# Designing a minibinder for phosphoglycerate mutase

The target is phosphoglycerate mutase from Flavobacterium, possibly a single domain of it. The site is a mostly helical surface where hydrophobic patches lie among charged side chains, and the binder has 72 residues.

Target sequence: MTITSAQDTYTTIYLIRHAEKADTSADTHLSEAGKERAVRWMEYLVANRIQAIYTTPYNRTRETAQPLADALNMKPIEYSPRDMDLAAIIKKHENSAVLIVGHSNTIPGYINRLTGKDEYSDIPEDEFGRLYMVNVENGKVIDIQIEEL

Starting binder: QERLTLEEARAVARLAAPYSDRILSRIGRIAAKARGEEPTEKTVKEALVDVLRRQYKREKGSLEELVALASQ

The predicted pose of the binder on its target:
């Protein structure tokens, strides 16, 4: 490898929890507020050159991703929350960006495992607008930013 | 202000594709400042999307000018 744009490998991982739920049933859909938030996620992320979208096998995560997936003409890739390997996803997507939609009790843990630090606790139950942005350069995490939508 | 239609969102994604992340970030930063906004991650992204949407709609826009400035 000697090529210009591949001289540095940058990967940006966007991680969000699913949007607001309609109810407490086991595989609930998004509420109307949640559907609106999913559209706002699409609007926020649509120009970020995301090349892959990962969701868990639940309606709420699939529906959170669906507006962006439609805008990008993508089919989200399903992952098991138990088997998530964020380092492997980063390596698979060198010089690109990906979106991971997961759950309040999994997203922070994926980041902590990646960095080896116990830095992020579970997302509060009423928080649906948090964006974790993990920037990786040449296999190393160089920056983690948190924003609220 | 206005929600993107699916057609607009697809166009925005396609129009962003030829540019590096550096160029897109600089376009958004320049555009946010032109809107009188502090260039944060949020305002930069919103301004960038607005530039690309306007380009798609053939409204009076500045994409070519912003690309030139971002490339300097």
């Amino acid at each position: 490898m000697t090529i210009t744009s591949a001289q540095d490998t940058y990967t940006t991982i966007y991680l969000i929890r699913h949007a607001e739920k309609a109810d407490t049933s086991a595989d609930t859909h998004l509420s109307e507020a949640g559907k609106e938030r999913a559209v706002r996620w699409m609007e926020y992320l649509v120009a970020n050159r995301i090349q892959a979208i990962y969701t868990t096998p639940y309606n709420r995560t699939r529906e959170t991703a669906q507006p962006l997936a439609d805008a990008l003409n993508m089919k989200p890739i399903e992952y098991s929350p138990r088997d998530m390997d964020l380092a492997a996803i980063i390596k698979k997507h060198e010089n690109s960006a990906v979106l991971i939609v997961g759950h309040s009790n999994t997203i922070p843990g994926y980041i902590n495992r990646l960095t080896g630090k116990d830095e992020y606790s579970d997302i509060p139950e009423d928080e649906f607008g948090r964006l974790y942005m993990v920037n990786v350069e040449n296999g190393k995490v160089i920056d983690i930013q948190i924003e609220e939508l | 202000q206005e929600r993107l239609t699916l057609e607009e969102a697809r166009a925005v994604a396609r129009l962003a594709a030829p540019y590096s992340d550096r160029i897109l970030s600089r376009i958004g930063r320049i555009a946010a400042k032109a809107r009188g906004e502090e260039p944060t991650e949020k305002t930069v992204k919103e301004a960038l999307v607005d530039v690309l949407r306007r380009q798609y709609k053939r409204e009076k826009g500045s994409l070519e000018e912003l690309v030139a400035l971002a490339s300097q």

All structures and binding changes here are computed, and none is confirmed by measurement. Each mutant is made from, and compared with, the best design so far, called the working design. Residues belong to the binder unless marked as the target's.

## Arginine 10 to lysine, tyrosine 19 to glutamine, glutamate 41 to glutamine

How does this mutant compare with the start?

Predicted affinity increases, and it becomes the working design. In helix 3, Gln41 still touches target Glu147 but no longer opposes its negative charge, a plausible source of the gain. Lys10 keeps target Ala71 while losing a hydrogen bond to target Asp70. Gln19 retains the backbone hydrogen bond to target Arg49, and Ala17 adds another.

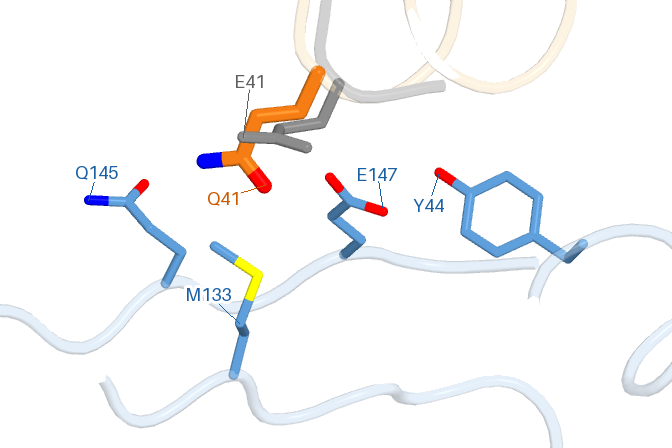
Glutamate 41 to glutamine near target Glu147, with the old side chain gray, the new orange and target residues blue. Each close-up shows one of several predicted models, with close polar atoms joined by dashes; the text follows the consensus of the predictions, so the two can differ.

## Leucine 4 to methionine, leucine 6 to isoleucine, serine 20 to asparagine

What follows from these similar side chains?

The predicted loss is large, and no reliable complex emerges. In the working design, Leu4 meets target Glu43, Leu6 meets target Asp70, and Ser20 grazes target Arg49. These contacts do not explain the result.

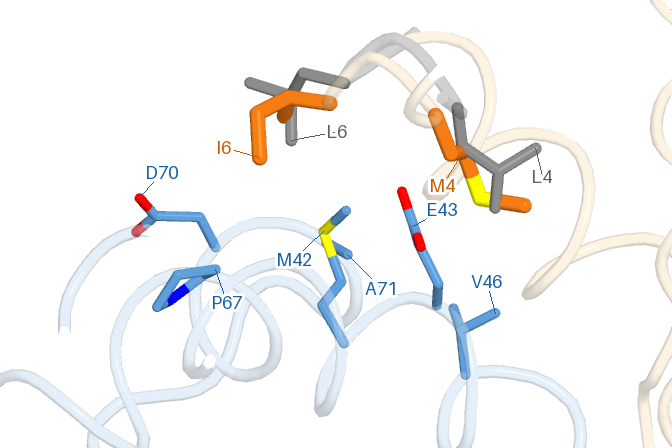
Leucine 4 to methionine and leucine 6 to isoleucine near target Glu43 and Asp70.

## Leucine 4 to glutamate, glutamine 41 to leucine, lysine 45 to leucine, valine 49 to histidine

How does the interface respond?

A much weaker binder is expected, with no dependable placement. Glu4 may repel target Glu43, while the leucines replace polar side chains lying against target Glu147 and Tyr44.

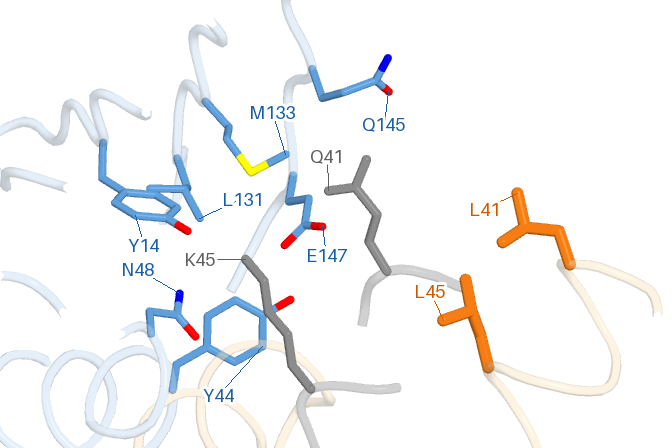
Lysine 45 and glutamine 41 to leucine, on the earlier pose near target Tyr44 and Glu147.

## Alanine 16 to glycine, aspartate 21 to glutamate, lysine 45 to arginine, glutamate 46 to arginine

Is this combination favorable?

It is computed to be strongly unfavorable, leaving the binding mode unresolved. Glycine removes the methyl group touching target Ala47, and the longer Glu21 could misalign the salt bridge to target Arg49.

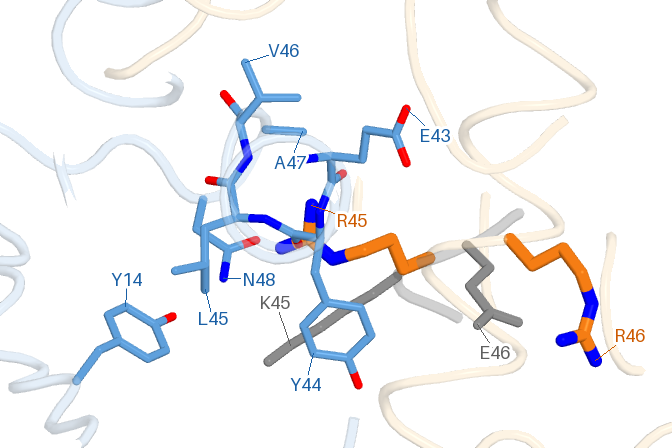
Lysine 45 and glutamate 46 to arginine, on the earlier pose near target Tyr44.

## Valine 12 to lysine, alanine 13 to tyrosine, aspartate 21 to tryptophan, leucine 24 to glutamine

What happens when helices 1 and 2 change together?

Predicted affinity decreases sharply, and docking is uncertain. Lys12 brings charge to the nonpolar patch at target Val46 and Ala47, and Trp21 cannot form a salt bridge with target Arg49.

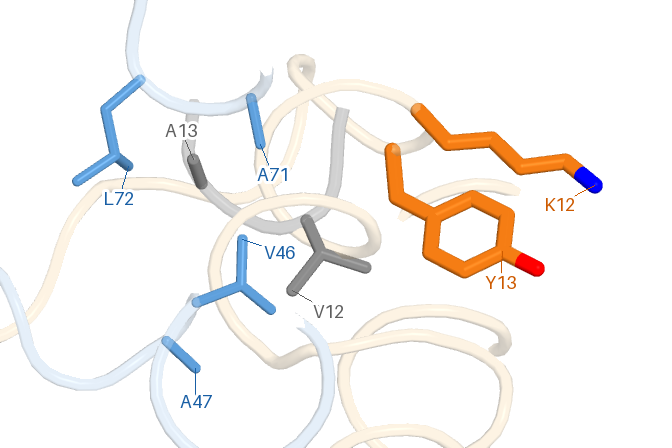
Valine 12 to lysine and alanine 13 to tyrosine, on the earlier pose near target Val46 and Leu72.

## Arginine 3 to glycine, lysine 10 to arginine, alanine 16 to leucine, glutamine 41 to asparagine

Where does this leave affinity?

A large loss is predicted, with no settled pose. Glycine forfeits Arg3's salt bridges to target Glu36 and Glu43, and leucine may crowd target Ala47.

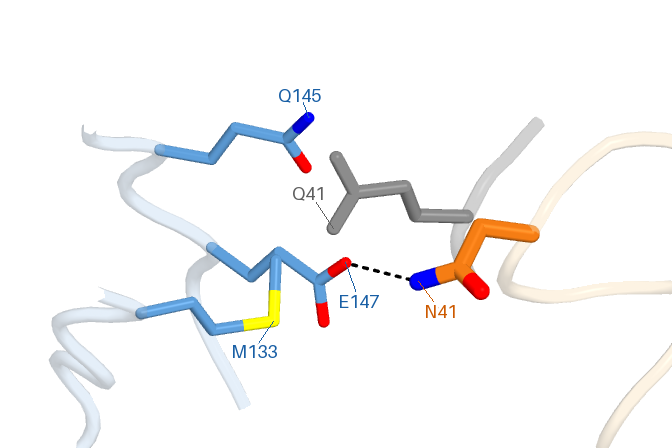
Glutamine 41 to asparagine near target Met133 and Glu147.

## Leucine 4 to methionine, alanine 13 to threonine, glutamine 41 to glutamate, leucine 48 to histidine

How does this set fare?

It is predicted to be highly deleterious and yields no trustworthy complex. Glu41 would restore the repulsion with target Glu147, while His48 makes a hydrophobic contact with target Ala47 more polar.

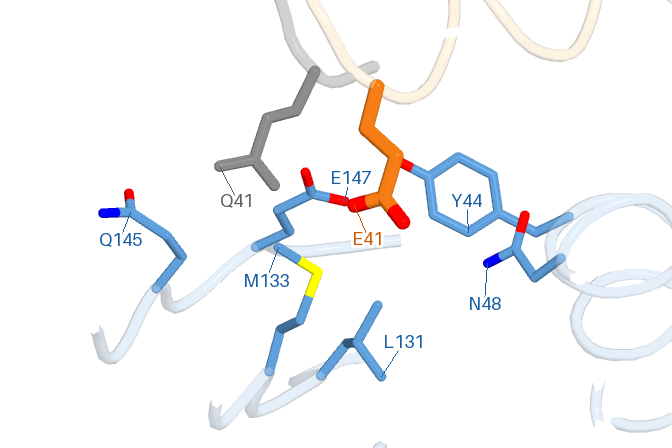
Glutamine 41 to glutamate, on the earlier pose near target Glu147.

## Leucine 24 to tyrosine, glutamine 41 to histidine, lysine 42 to tyrosine, valine 49 to arginine

What do three rings and an arginine do?

The mutant is expected to be a far weaker binder, its position undetermined. The rings may fit poorly where Leu24, Gln41 and Lys42 meet target Arg49, Glu147 and Tyr44, respectively.

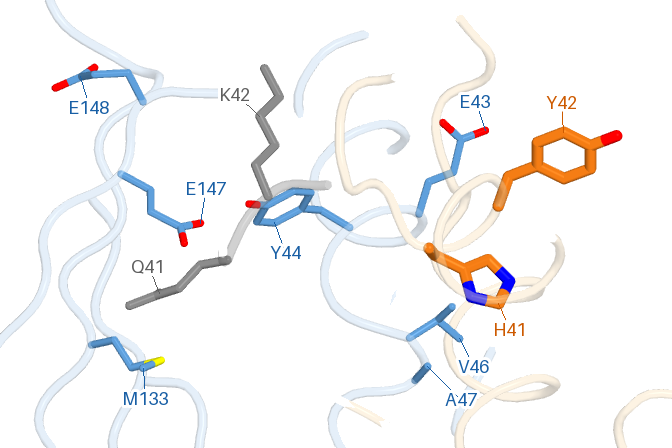
Glutamine 41 to histidine and lysine 42 to tyrosine, on the earlier pose near target Tyr44 and Glu147.

## Arginine 3 to lysine, leucine 6 to lysine, lysine 45 to methionine, valine 49 to phenylalanine

Does affinity rise or fall?

Predicted affinity decreases steeply, without a credible pose. Lys3 may not reproduce arginine's salt bridges, and Phe49 adds bulk where valine only brushes target Glu43 and Ala47.

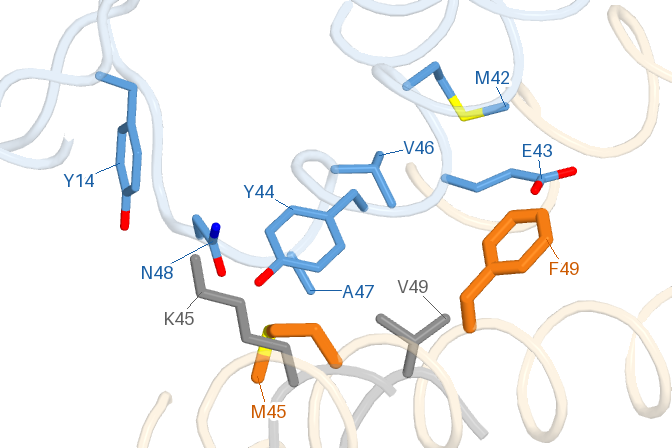
Lysine 45 to methionine and valine 49 to phenylalanine near target Tyr44 and Ala47.

## Lysine 10 to asparagine, alanine 13 to phenylalanine, alanine 16 to leucine, lysine 45 to histidine

Is there room for these side chains?

The set is computed to be very unfavorable and cannot be placed reliably. Both alanines lie near target Val46 or Ala47, so larger replacements could hold helix 1 away.

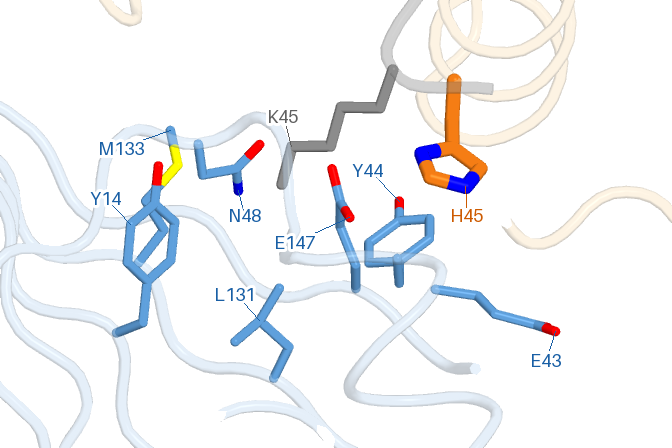
Lysine 45 to histidine, on the earlier pose near target Tyr44.

## Leucine 6 to tryptophan, lysine 10 to tryptophan, leucine 48 to phenylalanine, leucine 52 to tryptophan

What do four aromatics bring?

They bring a large predicted loss and no clear binding mode. The original residues adjoin target Asp70, Ala71 and Ala47, a surface that may lack pockets for so many rings.

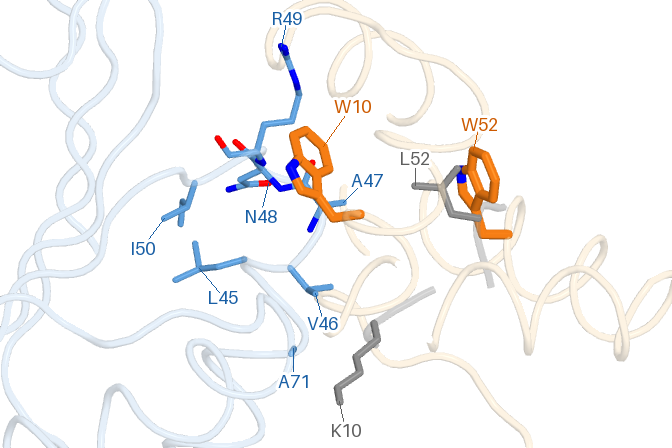
Leucine 52 and lysine 10 to tryptophan, on the earlier pose near target Ala47 and Ala71.

## Leucine 4 to asparagine, valine 12 to isoleucine, alanine 13 to serine, alanine 17 to isoleucine

How do these mutations register?

A far weaker binder is expected, with an unreliable pose. Asn4 gives up the hydrophobic side chain against target Glu43, and Ile12 might crowd target Val46.

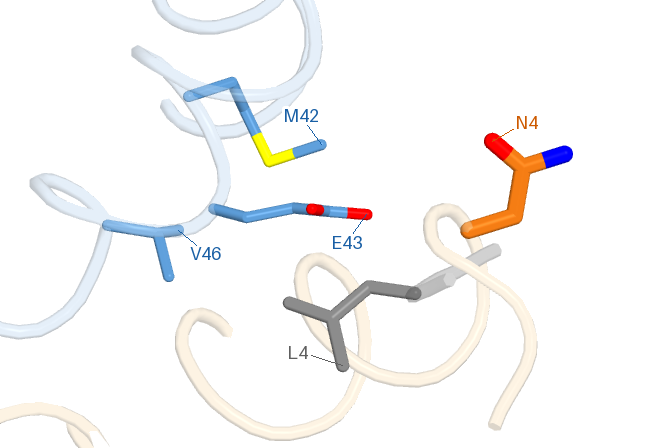
Leucine 4 to asparagine, on the earlier pose near target Glu43.

## Alanine 9 to methionine, alanine 17 to tryptophan, glutamine 19 to aspartate, glutamine 41 to lysine

What is the net effect?

Predicted affinity decreases, and the binder docks differently. Trp17 trades target Arg49 for target Val46 and Ala47, while the other three lose steady contact. Asp19 and Lys41 thus form no salt bridges, although their charges complement their former partners, target Arg49 and Glu147.

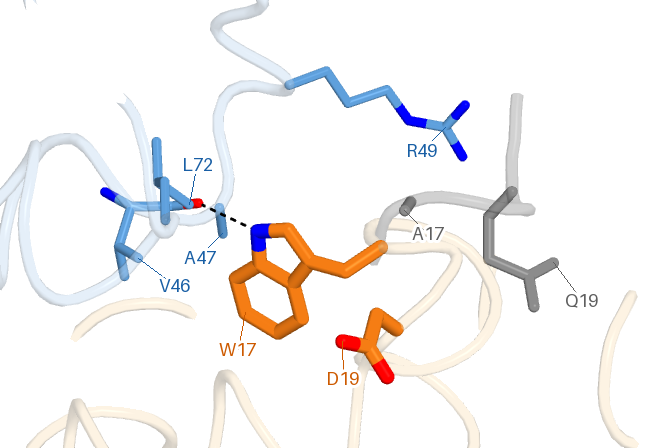
Alanine 17 to tryptophan and glutamine 19 to aspartate near target Val46 and Arg49.

## Valine 12 to isoleucine, alanine 17 to aspartate, glutamine 19 to glutamate, lysine 42 to phenylalanine

How do acids fare near target Arg49?

The mutant is predicted to be strongly deleterious, with no convincing complex. Positions 17 and 19 bond to that arginine through the backbone, so negative side chains need not help.

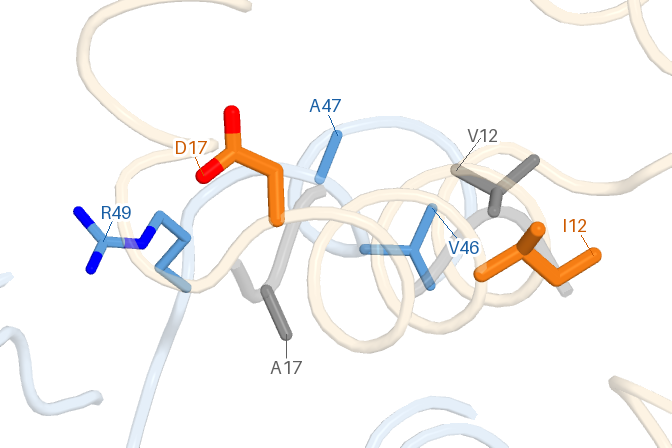
Valine 12 to isoleucine and alanine 17 to aspartate, on the earlier pose near target Val46 and Arg49.

## Leucine 4 to methionine, alanine 17 to arginine, lysine 45 to methionine, glutamate 46 to arginine

What does this combination yield?

It is expected to be a stronger binder and becomes the working design. Met4 keeps target Glu43 and also reaches target Val46, while Arg17 preserves the backbone bond. Met45 and Arg46 both lie against target Tyr44, whose ring suits long side chains. Gln41 gains target Met133, and Lys42 bonds to the backbone of target Glu148.

Three of these mutations appear in earlier losing mutants, so a group's result cannot be assigned to each member.

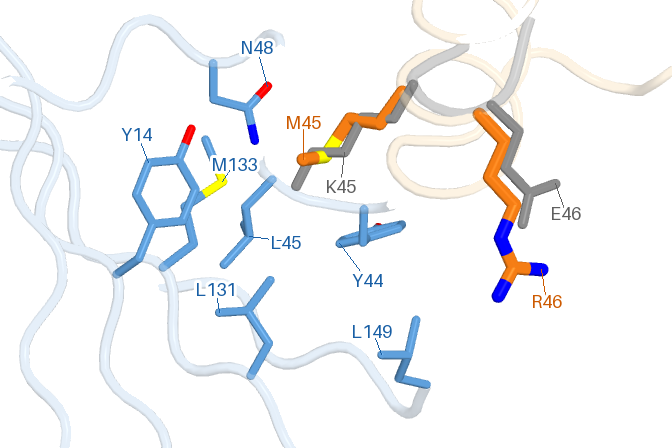
Lysine 45 to methionine and glutamate 46 to arginine near target Tyr44.

## Leucine 6 to glutamine, arginine 17 to tryptophan, methionine 45 to proline, leucine 52 to isoleucine

Which way does affinity move?

The predicted loss is large, and the pose shifts. Trp17 gains packing around target Arg49, but Gln6 only skims target Asp70 and Ala71. Pro45 and Arg46 lose target Tyr44, perhaps because proline distorts helix 3.

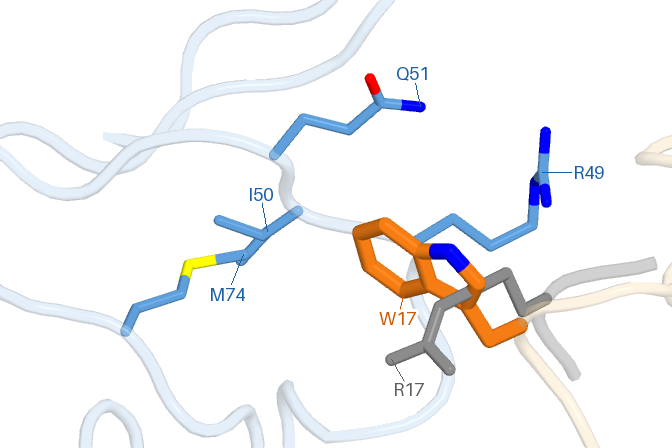
Arginine 17 to tryptophan near target Arg49, Ile50, Gln51 and Met74.

## Leucine 6 to isoleucine, valine 12 to alanine, arginine 17 to glutamine, glutamine 19 to histidine

How does this mutant compare?

It is computed to be unfavorable. Ile6 and His19 keep their predecessors' contacts, but Gln17 loses its bond to target Arg49. Ala12 scarcely reaches target Val46 and Met4 loses it, suggesting a less well covered hydrophobic patch.

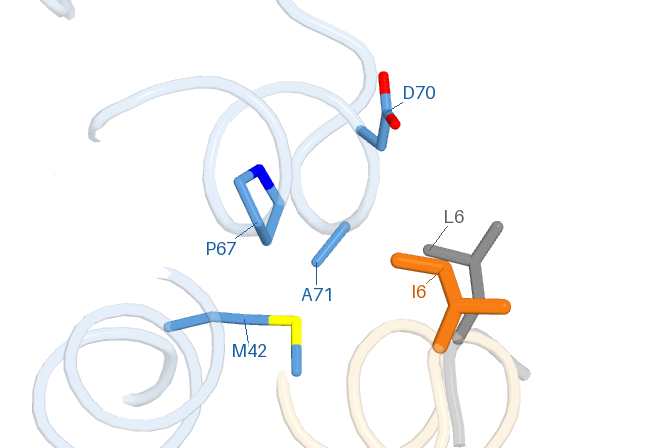
Leucine 6 to isoleucine near target Asp70 and Ala71.

## Arginine 3 to tyrosine, alanine 13 to asparagine, leucine 48 to isoleucine

Is the exchange beneficial?

A weaker binder is expected. Tyr3 rests on target Val39, Arg40 and Glu43 but gives up a salt bridge to target Glu36. Asn13 gains target Leu72, whereas Ile48 loosens from target Ala47 and Met4 loses target Val46.

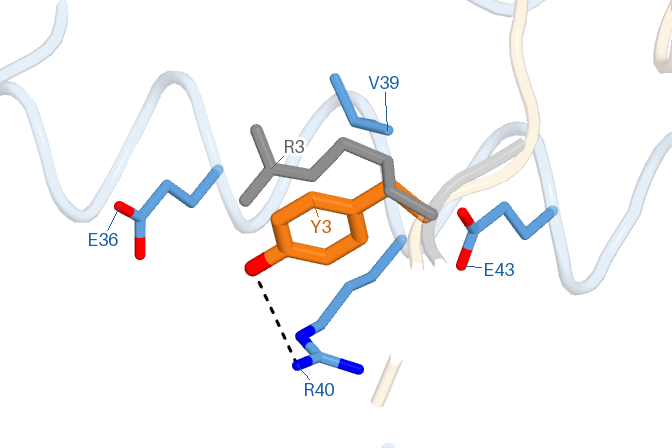
Arginine 3 to tyrosine near target Glu36, Val39, Arg40 and Glu43.

## Leucine 6 to isoleucine, alanine 9 to glycine, glutamate 38 to lysine, arginine 54 to glutamate

What comes of these four mutations?

The result is a predicted gain, and the mutations are kept. Ile6 leaves target Ala71 for target Met42 and Pro67 while retaining target Asp70. Gly9 withdraws from target Met42, possibly making room for it. Lys38 and Glu54 make no steady contact, so their roles are unexplained. Gln41 gains a hydrogen bond to the backbone of target Met1, although Arg17 loses its bond to target Arg49.

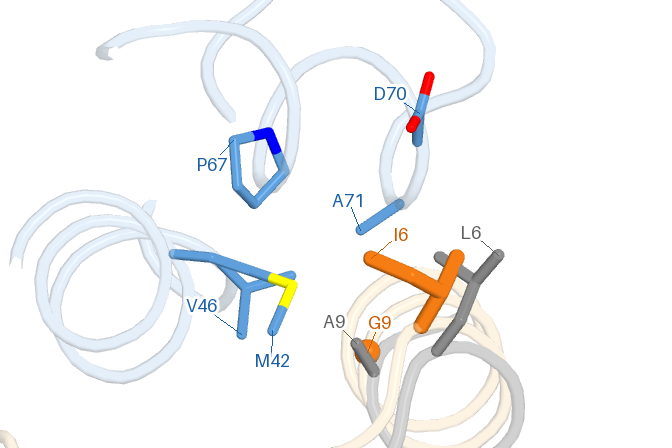
Leucine 6 to isoleucine and alanine 9 to glycine near target Met42, Pro67 and Asp70.

## The overall design

This last mutant is the best, with a confidently modelled interface and predicted affinity far above the start.

Final binder: QERMTIEEGKAVARLARPQSDRILSRIGRIAAKARGEKPTQKTVMRALVDVLREQYKREKGSLEELVALASQ

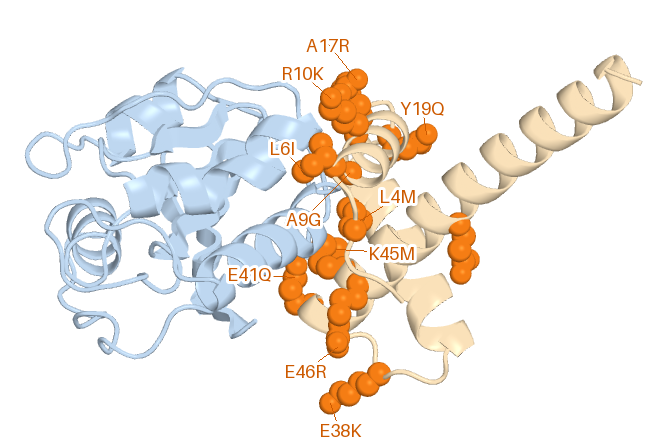
The final complex, with the target pale blue, the binder pale orange and side chains that differ from the start as orange spheres.

## What this target wants

The predictions favor hydrophobic side chains of modest size along the target's helices: Met4, Ile6 and Val12 around target Met42, Val46 and Pro67, Ala16 and Leu48 on target Ala47, and Met45 on target Tyr44. Positions 9 and 13 stay small.

Polar contacts frame this core. Arg3 pairs with target Glu43, while Asp21, Leu24 and the backbone of Gln19 engage target Arg49. Neutral Gln41 sits beside target Glu147 and, with Arg29, bonds to the backbone of the target's N-terminus.

The predictions disfavor an acid at position 41, proline in helix 3, added bulk at positions 13 and 16, and replacing Arg3 or Asp21. Because every mutant combines several mutations, these preferences remain inferences.